Q: A phenylalanine sits in a loop between helices of the target, a protein listed as a flavin reductase from Krasilnikovia cinnamomea. A nanobody meets it there.

Target: MTASSPDEHVGQRPTWLCRACAQPWPCPDARRELLQEFQGFTSVLTIYLSAQMCEAIQDFALHHDAPPPNLYQRFLGWVRSPESGEEPSA

Starting nanobody: QVQLQQSGGGLVQAGGSLRLSCAASGRTSSIILMGWFRQAPGKEREFVGGILSGGGATTYADSVRGRFTISRDDAKATVYLQMNSLKPEDTAVYYCATLDESRLGSGSESPLIWGQGTQVTVSS

A model of the two together, with the target as the first chain:
Amino acid sequence: MTASSPDEHVGQRPTWLCRACAQPWPCPDARRELLQEFQGFTSVLTIYLSAQMCEAIQDFALHHDAPPPNLYQRFLGWVRSPESGEEPSA
Amino acid sequence: QVQLQQSGGGLVQAGGSLRLSCAASGRTSSIILMGWFRQAPGKEREFVGGILSGGGATTYADSVRGRFTISRDDAKATVYLQMNSLKPEDTAVYYCATLDESRLGSGSESPLIWGQGTQVTVSS
């Protein structure tokens, strides 16, 4: 795969399910790739994920879905705990 | 949108040096991070190092620390990877990549914009 190929594990708006595996984004594969791509720059990864979470909240509100509780854990809670790359509980 | 153009690769003997360039065009004032990655044949792409636009903080992978240096020329919107004391295991296609403000909150795209890649070959 060349660096120019798009990543499959991206969040589909407005549902924020992973395009490739349909799990809630960031899915386990997305989390691994994000940690690799932002190695050494965790604060920048946090900024990126915070921006994505803000858009997800907006999308959920527009589609009459109440934001799920635990969005902070879903989008950000795993960045500090790489060994538990699975989604942590609220 | 930002586009990246790479240059500077080639063939060099072990112990030698090369400098790679990654020139950004488009809305370059919106660049947050420029990074370097490499992919050797049959291996996964790996992080080499990166530089923040604000403050210029750099980070390097352990395998290159002390041998590679990242610098930038803000007037040219260009980031350089100076590679010294090259080893055959540094042979790879090198890619630059950037996080741009347009990717904050985009959702349906990957976070990084990638350059086209440049081959570096270190002969023993």

How should I read the trials?

A: All structures and verdicts here come from computation, and no affinity is measured. Each trial mutates the template, the best nanobody so far. Numbering runs sequentially along each chain, not by an antibody scheme.

Q: In CDR3, Gly105 hydrogen-bonds through its backbone to target Gln52, and Leu112 rests on target Glu37. Are Gly105→Leu and Leu112→Ile likely to hurt binding?

A: Yes, badly, by prediction. No reliable pose emerges, so neither mutation can be singled out.

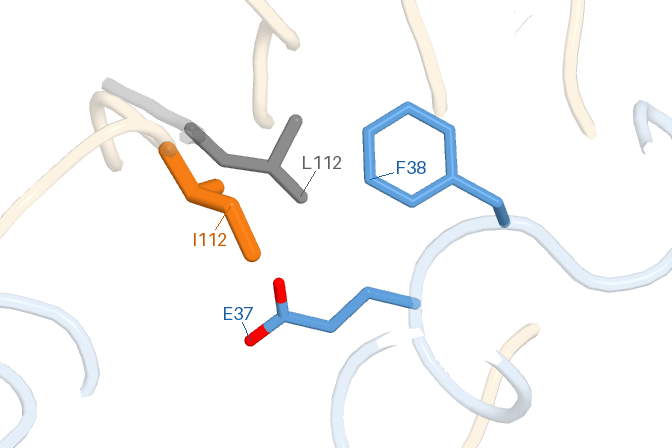
Leu112→Ile near target Glu37 and Phe38, overlaid on the template's pose, with old side chains gray, new ones orange and target residues blue. Throughout, dashed lines are the polar contacts of just the one model drawn; a bond that most other predictions lack is treated as absent in the text.

Q: In CDR2, Gly50 grazes target Phe41, while Thr59 lies against it and Gly40. Do Gly50→Phe and Thr59→Met strengthen the hold?

A: No, predicted binding is much weaker, and the placement is uncertain. Two larger side chains may crowd Phe41.

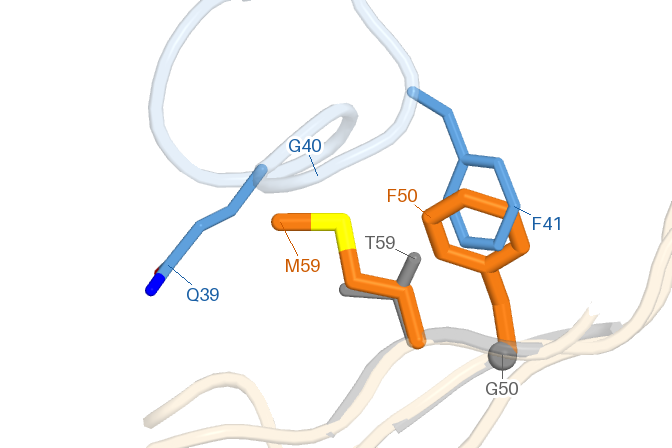
Thr59→Met and Gly50→Phe near target Gly40 and Phe41, overlaid on the template's pose.

Q: CDR2's Ala57 brushes target Phe41, and CDR3's Leu104 contacts target Tyr48. Would Ala57→Arg, Leu104→Ile and Gly105→Arg bind better or worse?

A: Far worse, as modelled. Without a dependable pose, contacts cannot explain why.

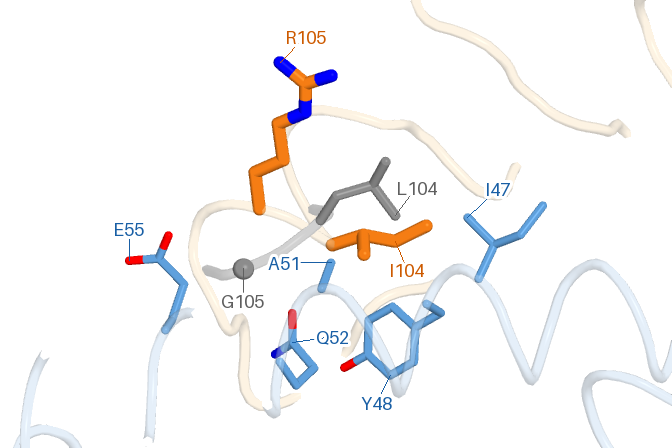
Leu104→Ile and Gly105→Arg near target Tyr48, Gln52 and Glu55, overlaid on the template's pose.

Q: CDR3's Leu99 touches target Phe38. Is Leu99→Phe, together with Leu104→Ile and Gly105→Arg, likely to hurt?

A: No, it is predicted to help, and this becomes the template. Phe99 reaches target Phe38, Val44 and Tyr48, and Arg105 forms a salt bridge with target Glu55. The backbones of Ile104 and Gly107 now bond to target Gln52, while Ser106 lets go. The changes at 104 and 105 also appear in the previous trial, so their value seems to depend on context, perhaps on the ring filling that hydrophobic patch.

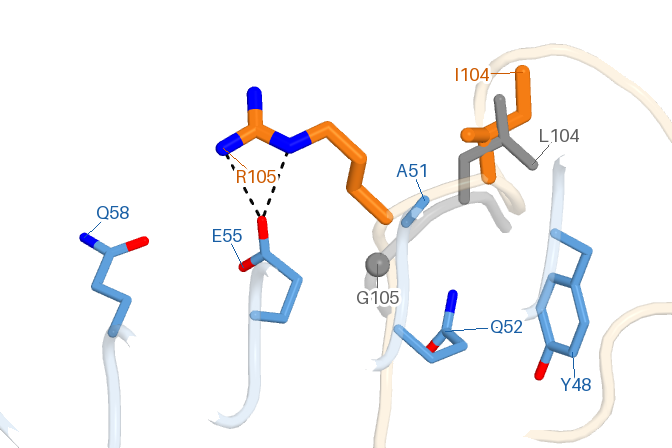
Gly105→Arg and Leu104→Ile near target Tyr48, Gln52 and Glu55.

Q: Ile104 has that backbone bond, and CDR3's Pro111 nestles against target Leu34, Phe38 and Tyr48. Do Ile104→Asp and Pro111→Leu tighten binding?

A: No, it is expected to weaken sharply, and no convincing pose remains. A charge near the hydrophobic patch or the loss of proline's rigidity could be responsible.

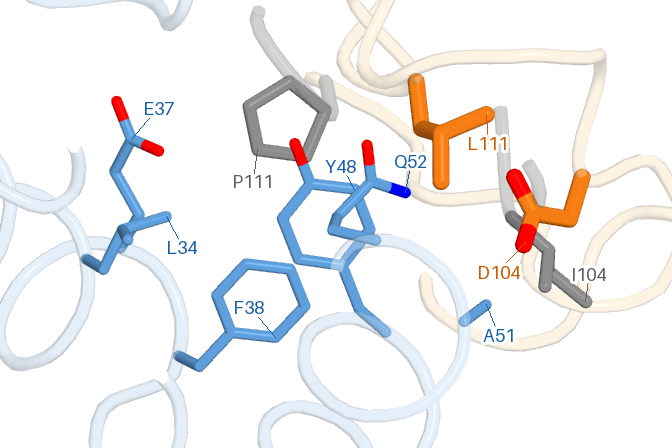
Pro111→Leu and Ile104→Asp near target Leu34, Phe38 and Tyr48, overlaid on the template's pose.

Q: Ser106 lightly touches target Arg13 and Gln52. Would Ser106→Arg with Pro111→Ala do better or worse?

A: Much worse in the prediction, with no settled placement. Alanine offers less surface than proline, and the new arginine might repel target Arg13.

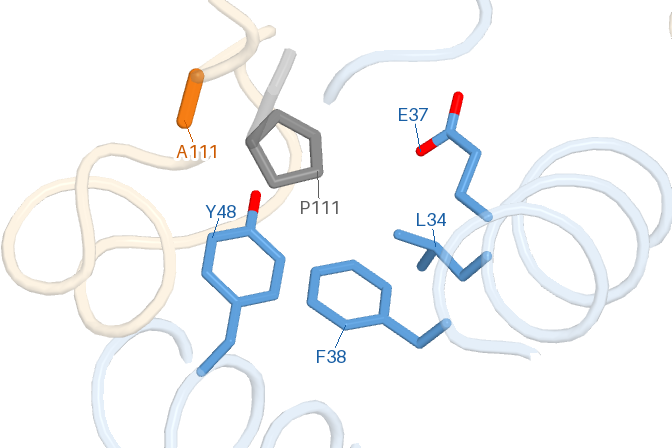
Pro111→Ala near target Leu34, Phe38 and Tyr48, overlaid on the template's pose.

Q: Thr59 still meets target Gly40 and Phe41, and Phe99 covers the hydrophobic patch. Are Thr59→Phe and Phe99→Glu likely to do harm?

A: Yes, the predicted harm is large, and the pose is unreliable. Burying a carboxylate among nonpolar groups is probably costly, though bulk at 59 may contribute.

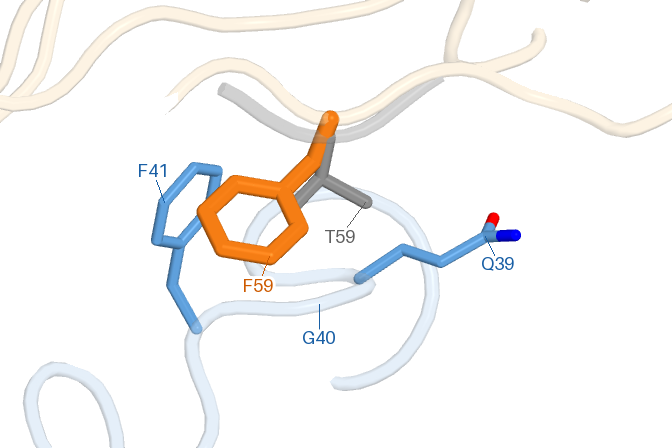
Thr59→Phe near target Gly40 and Phe41, overlaid on the template's pose.

Q: Ala57 only skims target Phe41, and Gly107's backbone bonds to target Gln52. Do Ala57→Arg and Gly107→Thr strengthen the hold?

A: Yes, computed binding improves, and both are carried forward. Arg57 lies on target Phe41 and hydrogen-bonds to the Gly40 backbone. Thr107 fits against target Arg13, Trp16 and Glu55, and Ser106 regains its bond to Gln52. The added surface plausibly outweighs two backbone bonds lost by Ser108 and some packing lost by Arg105.

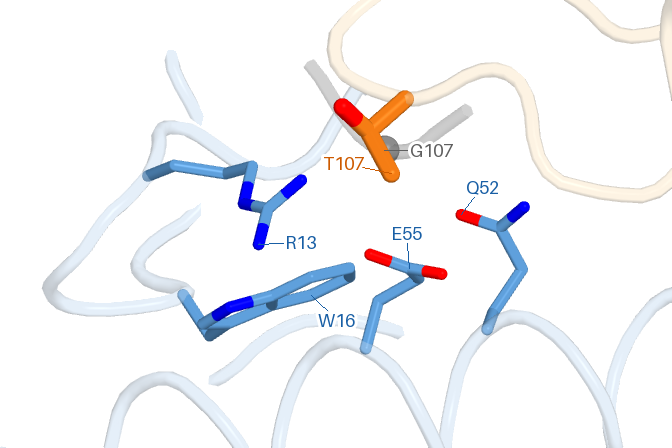
Gly107→Thr near target Arg13, Trp16 and Glu55.

Q: Phe99 spans three target side chains, and Arg105 pairs with target Glu55. Would Phe99→Leu with Arg105→Pro bind better or worse?

A: Far worse, by prediction. Leu99 keeps only target Phe38, and Pro105 hardly reaches Gln52 or Glu55. Reduced hydrophobic cover and the missing salt bridge may both matter.

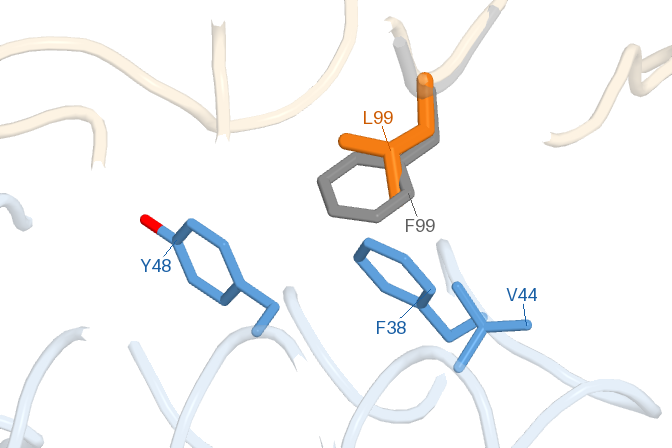
Phe99→Leu near target Phe38, Val44 and Tyr48.

Q: Gly50 grazes target Phe41, Arg105 bridges to Glu55, and Ser106 bonds to Gln52. Are Gly50→Ser, Arg105→Lys and Ser106→Asp likely to hurt?

A: Yes, modelled binding drops steeply, with no trustworthy pose. Lysine keeps the charge, but aspartate may be unwelcome near target Glu55, or position 50 may lack room. The causes cannot be separated.

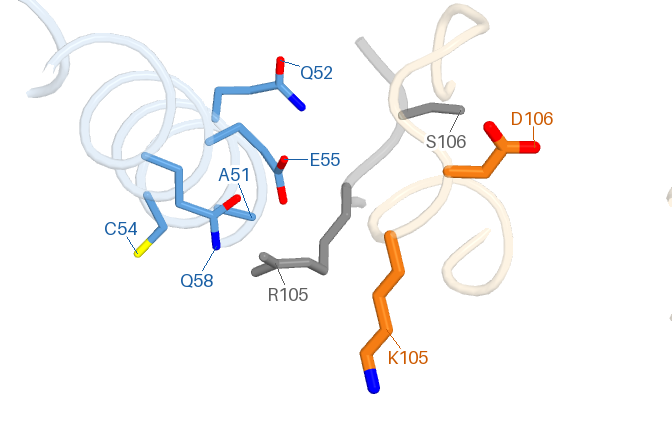
Arg105→Lys and Ser106→Asp near target Gln52 and Glu55, overlaid on the template's pose.

Q: CDR2's Gly54 and CDR3's Glu101 make no lasting contact, while Ser108 bonds to the backbone of target Gly11. Do Gly54→Ser, Glu101→Arg and Ser108→Gln strengthen binding?

A: Yes, predicted binding is stronger, and all three enter the template. Gln108 lies along target Gln12 and Arg13, hydrogen-bonds to the Arg13 backbone, and uses its own backbone to bond to Arg19. Its long polar side chain seems to suit this loop. Ser54 and Arg101 make no steady contact, but could help indirectly.

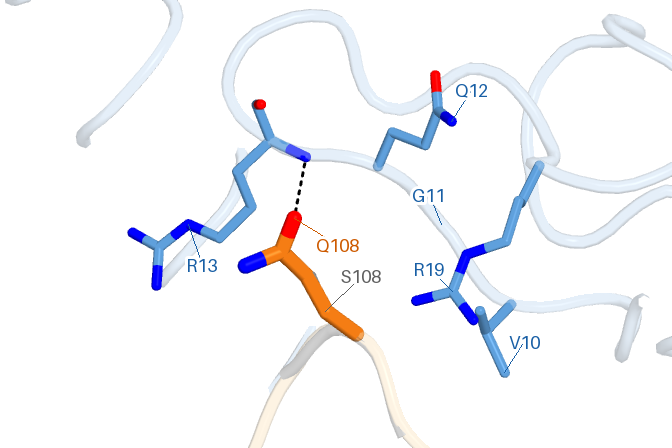
Ser108→Gln near target Gln12, Arg13 and Arg19.

Q: Ser106 holds target Gln52, Gln108 the loop, and Pro111 the hydrophobic patch. Would Ser106→Tyr, Gln108→Val and Pro111→Ile fare better or worse?

A: Much worse, as computed. Tyr106's backbone bonds to target Tyr48 instead, Val108 merely brushes Val10, and Ile111 misses Leu34. The binder also loses Ile104's contact with target Ile47 and Thr107's with Arg13, suggesting that CDR3 shifts.

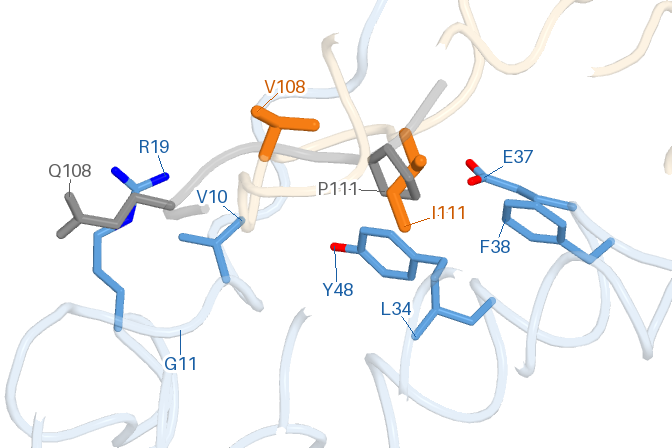
Pro111→Ile and Gln108→Val near target Val10, Leu34, Phe38 and Tyr48.

Q: CDR2's Leu52 leans on target Phe41, and Gln108 on Gln12 and Arg13. Are Leu52→Val and Gln108→Asp likely to hurt?

A: Yes, a plain loss is predicted. Val52 still touches target Phe41. Asp108 makes backbone bonds to target Gly11 and Arg19 but loses glutamine's packing, and Ile104 and Thr107 shed contacts. Reach seems more useful here than a negative charge.

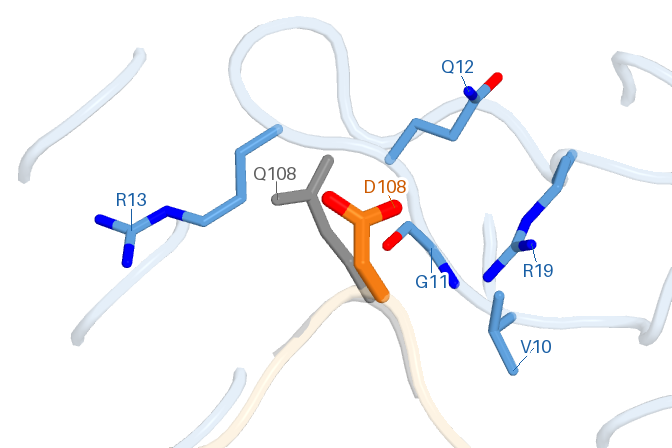
Gln108→Asp near target Gly11, Arg13 and Arg19.

Q: Ile104 touches target Ile47 and bonds to Gln52, while Pro111 sits against Leu34, Phe38 and Tyr48. Do Ile104→Val and Pro111→Phe improve the hold?

A: No, it is expected to be far weaker, and no clear pose appears. Smaller and larger replacements for Pro111 accompany losses alike, hinting that its shape matters, although it never changes alone.

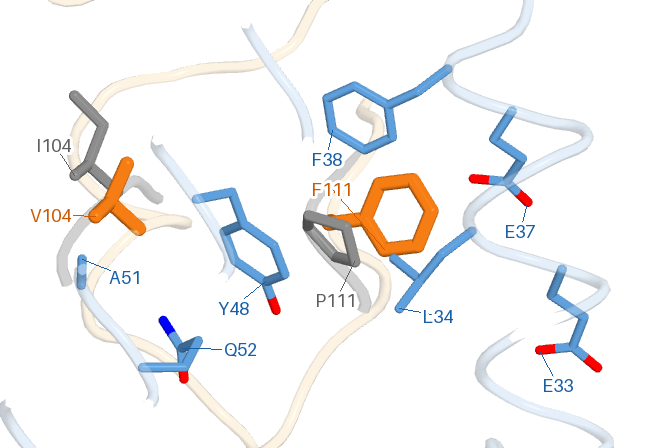
Pro111→Phe and Ile104→Val near target Leu34, Phe38 and Tyr48, overlaid on the template's pose.

Q: With Phe99 on the patch, Gln108 on the loop and Glu109 skimming target Val10 and Tyr48, would Phe99→Leu, Gln108→Ser and Glu109→Ser bind better or worse?

A: Far worse, in the model. Leu99 loses target Tyr48, both serines make only glancing contact, and Ile104 and Thr107 again give up contacts. Shorter side chains probably leave both regions underfilled.

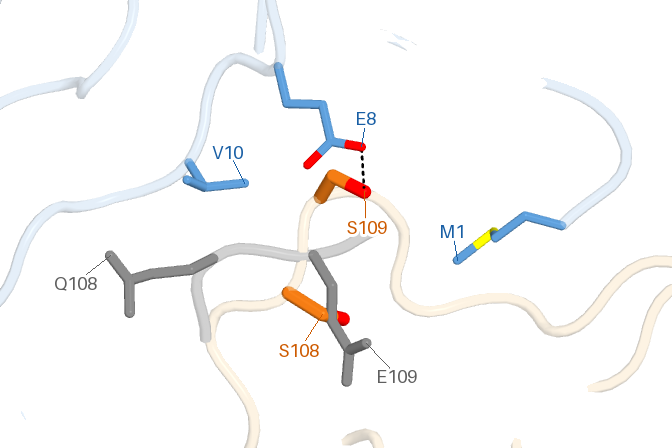
Gln108→Ser and Glu109→Ser near target Glu8 and Val10, with the template overlaid on the new pose.

Q: CDR1's Leu33 contacts target Phe38 and Phe41, and Phe99 contacts Phe38, Val44 and Tyr48. Are Leu33→Met and Phe99→Met likely to hurt?

A: Yes, predicted binding is weaker. Met33 gains target Val44 while Met99 loses it. Flexible methionine may fill the patch less snugly than a rigid ring.

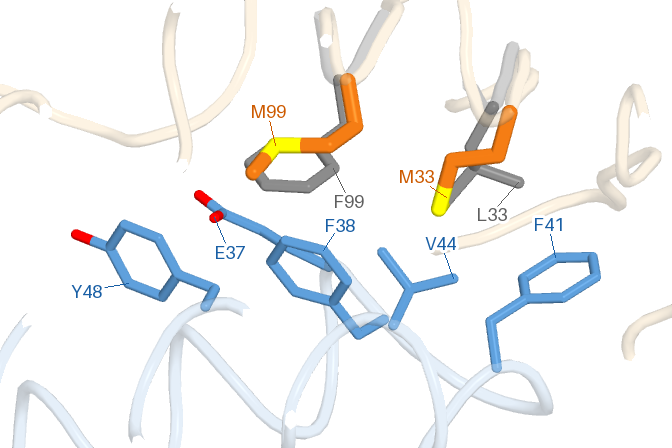
Leu33→Met and Phe99→Met near target Phe38, Phe41, Val44 and Tyr48.

Q: Which design comes out best?

A: The one carrying Gly54→Ser, Ala57→Arg, Leu99→Phe, Glu101→Arg, Leu104→Ile, Gly105→Arg, Gly107→Thr and Ser108→Gln. It is predicted to bind far better than the start, with a confident interface, although Arg57's contacts do not clearly persist.

Final nanobody: QVQLQQSGGGLVQAGGSLRLSCAASGRTSSIILMGWFRQAPGKEREFVGGILSSGGRTTYADSVRGRFTISRDDAKATVYLQMNSLKPEDTAVYYCATFDRSRIRSTQESPLIWGQGTQVTVSS

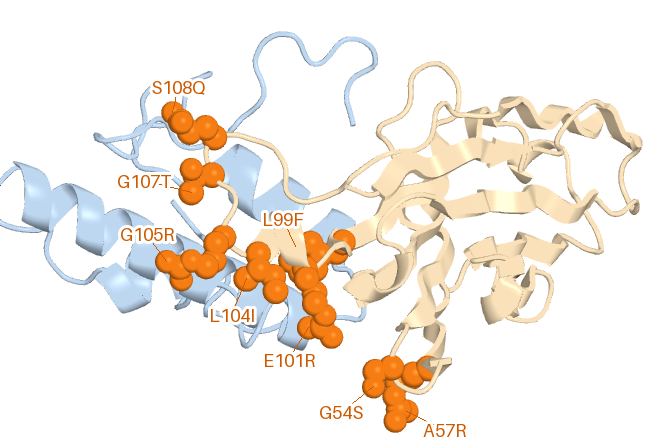
The final complex, target pale blue and binder pale orange, with side chains that differ from the start as orange spheres.

Q: What does this target want from a binder?

A: The predictions favor an aromatic ring at binder position 99 and proline at 111, covering the target's hydrophobic patch around Phe38 and Tyr48. Binder Leu33, Leu52 and Thr59 surround target Phe41, and framework Arg45 pairs with target Glu37.

Along CDR3, they favor isoleucine at 104 against target Ile47, backbone bonds to target Gln52, arginine at 105 for target Glu55, and threonine at 107 with a long polar glutamine at 108 around target Arg13.

They disfavor replacing Phe99 or Pro111, shortening Gln108, enlarging Gly50 or Thr59, and putting acids at 104 or 106. Every mutation comes with others, so these preferences remain inferences.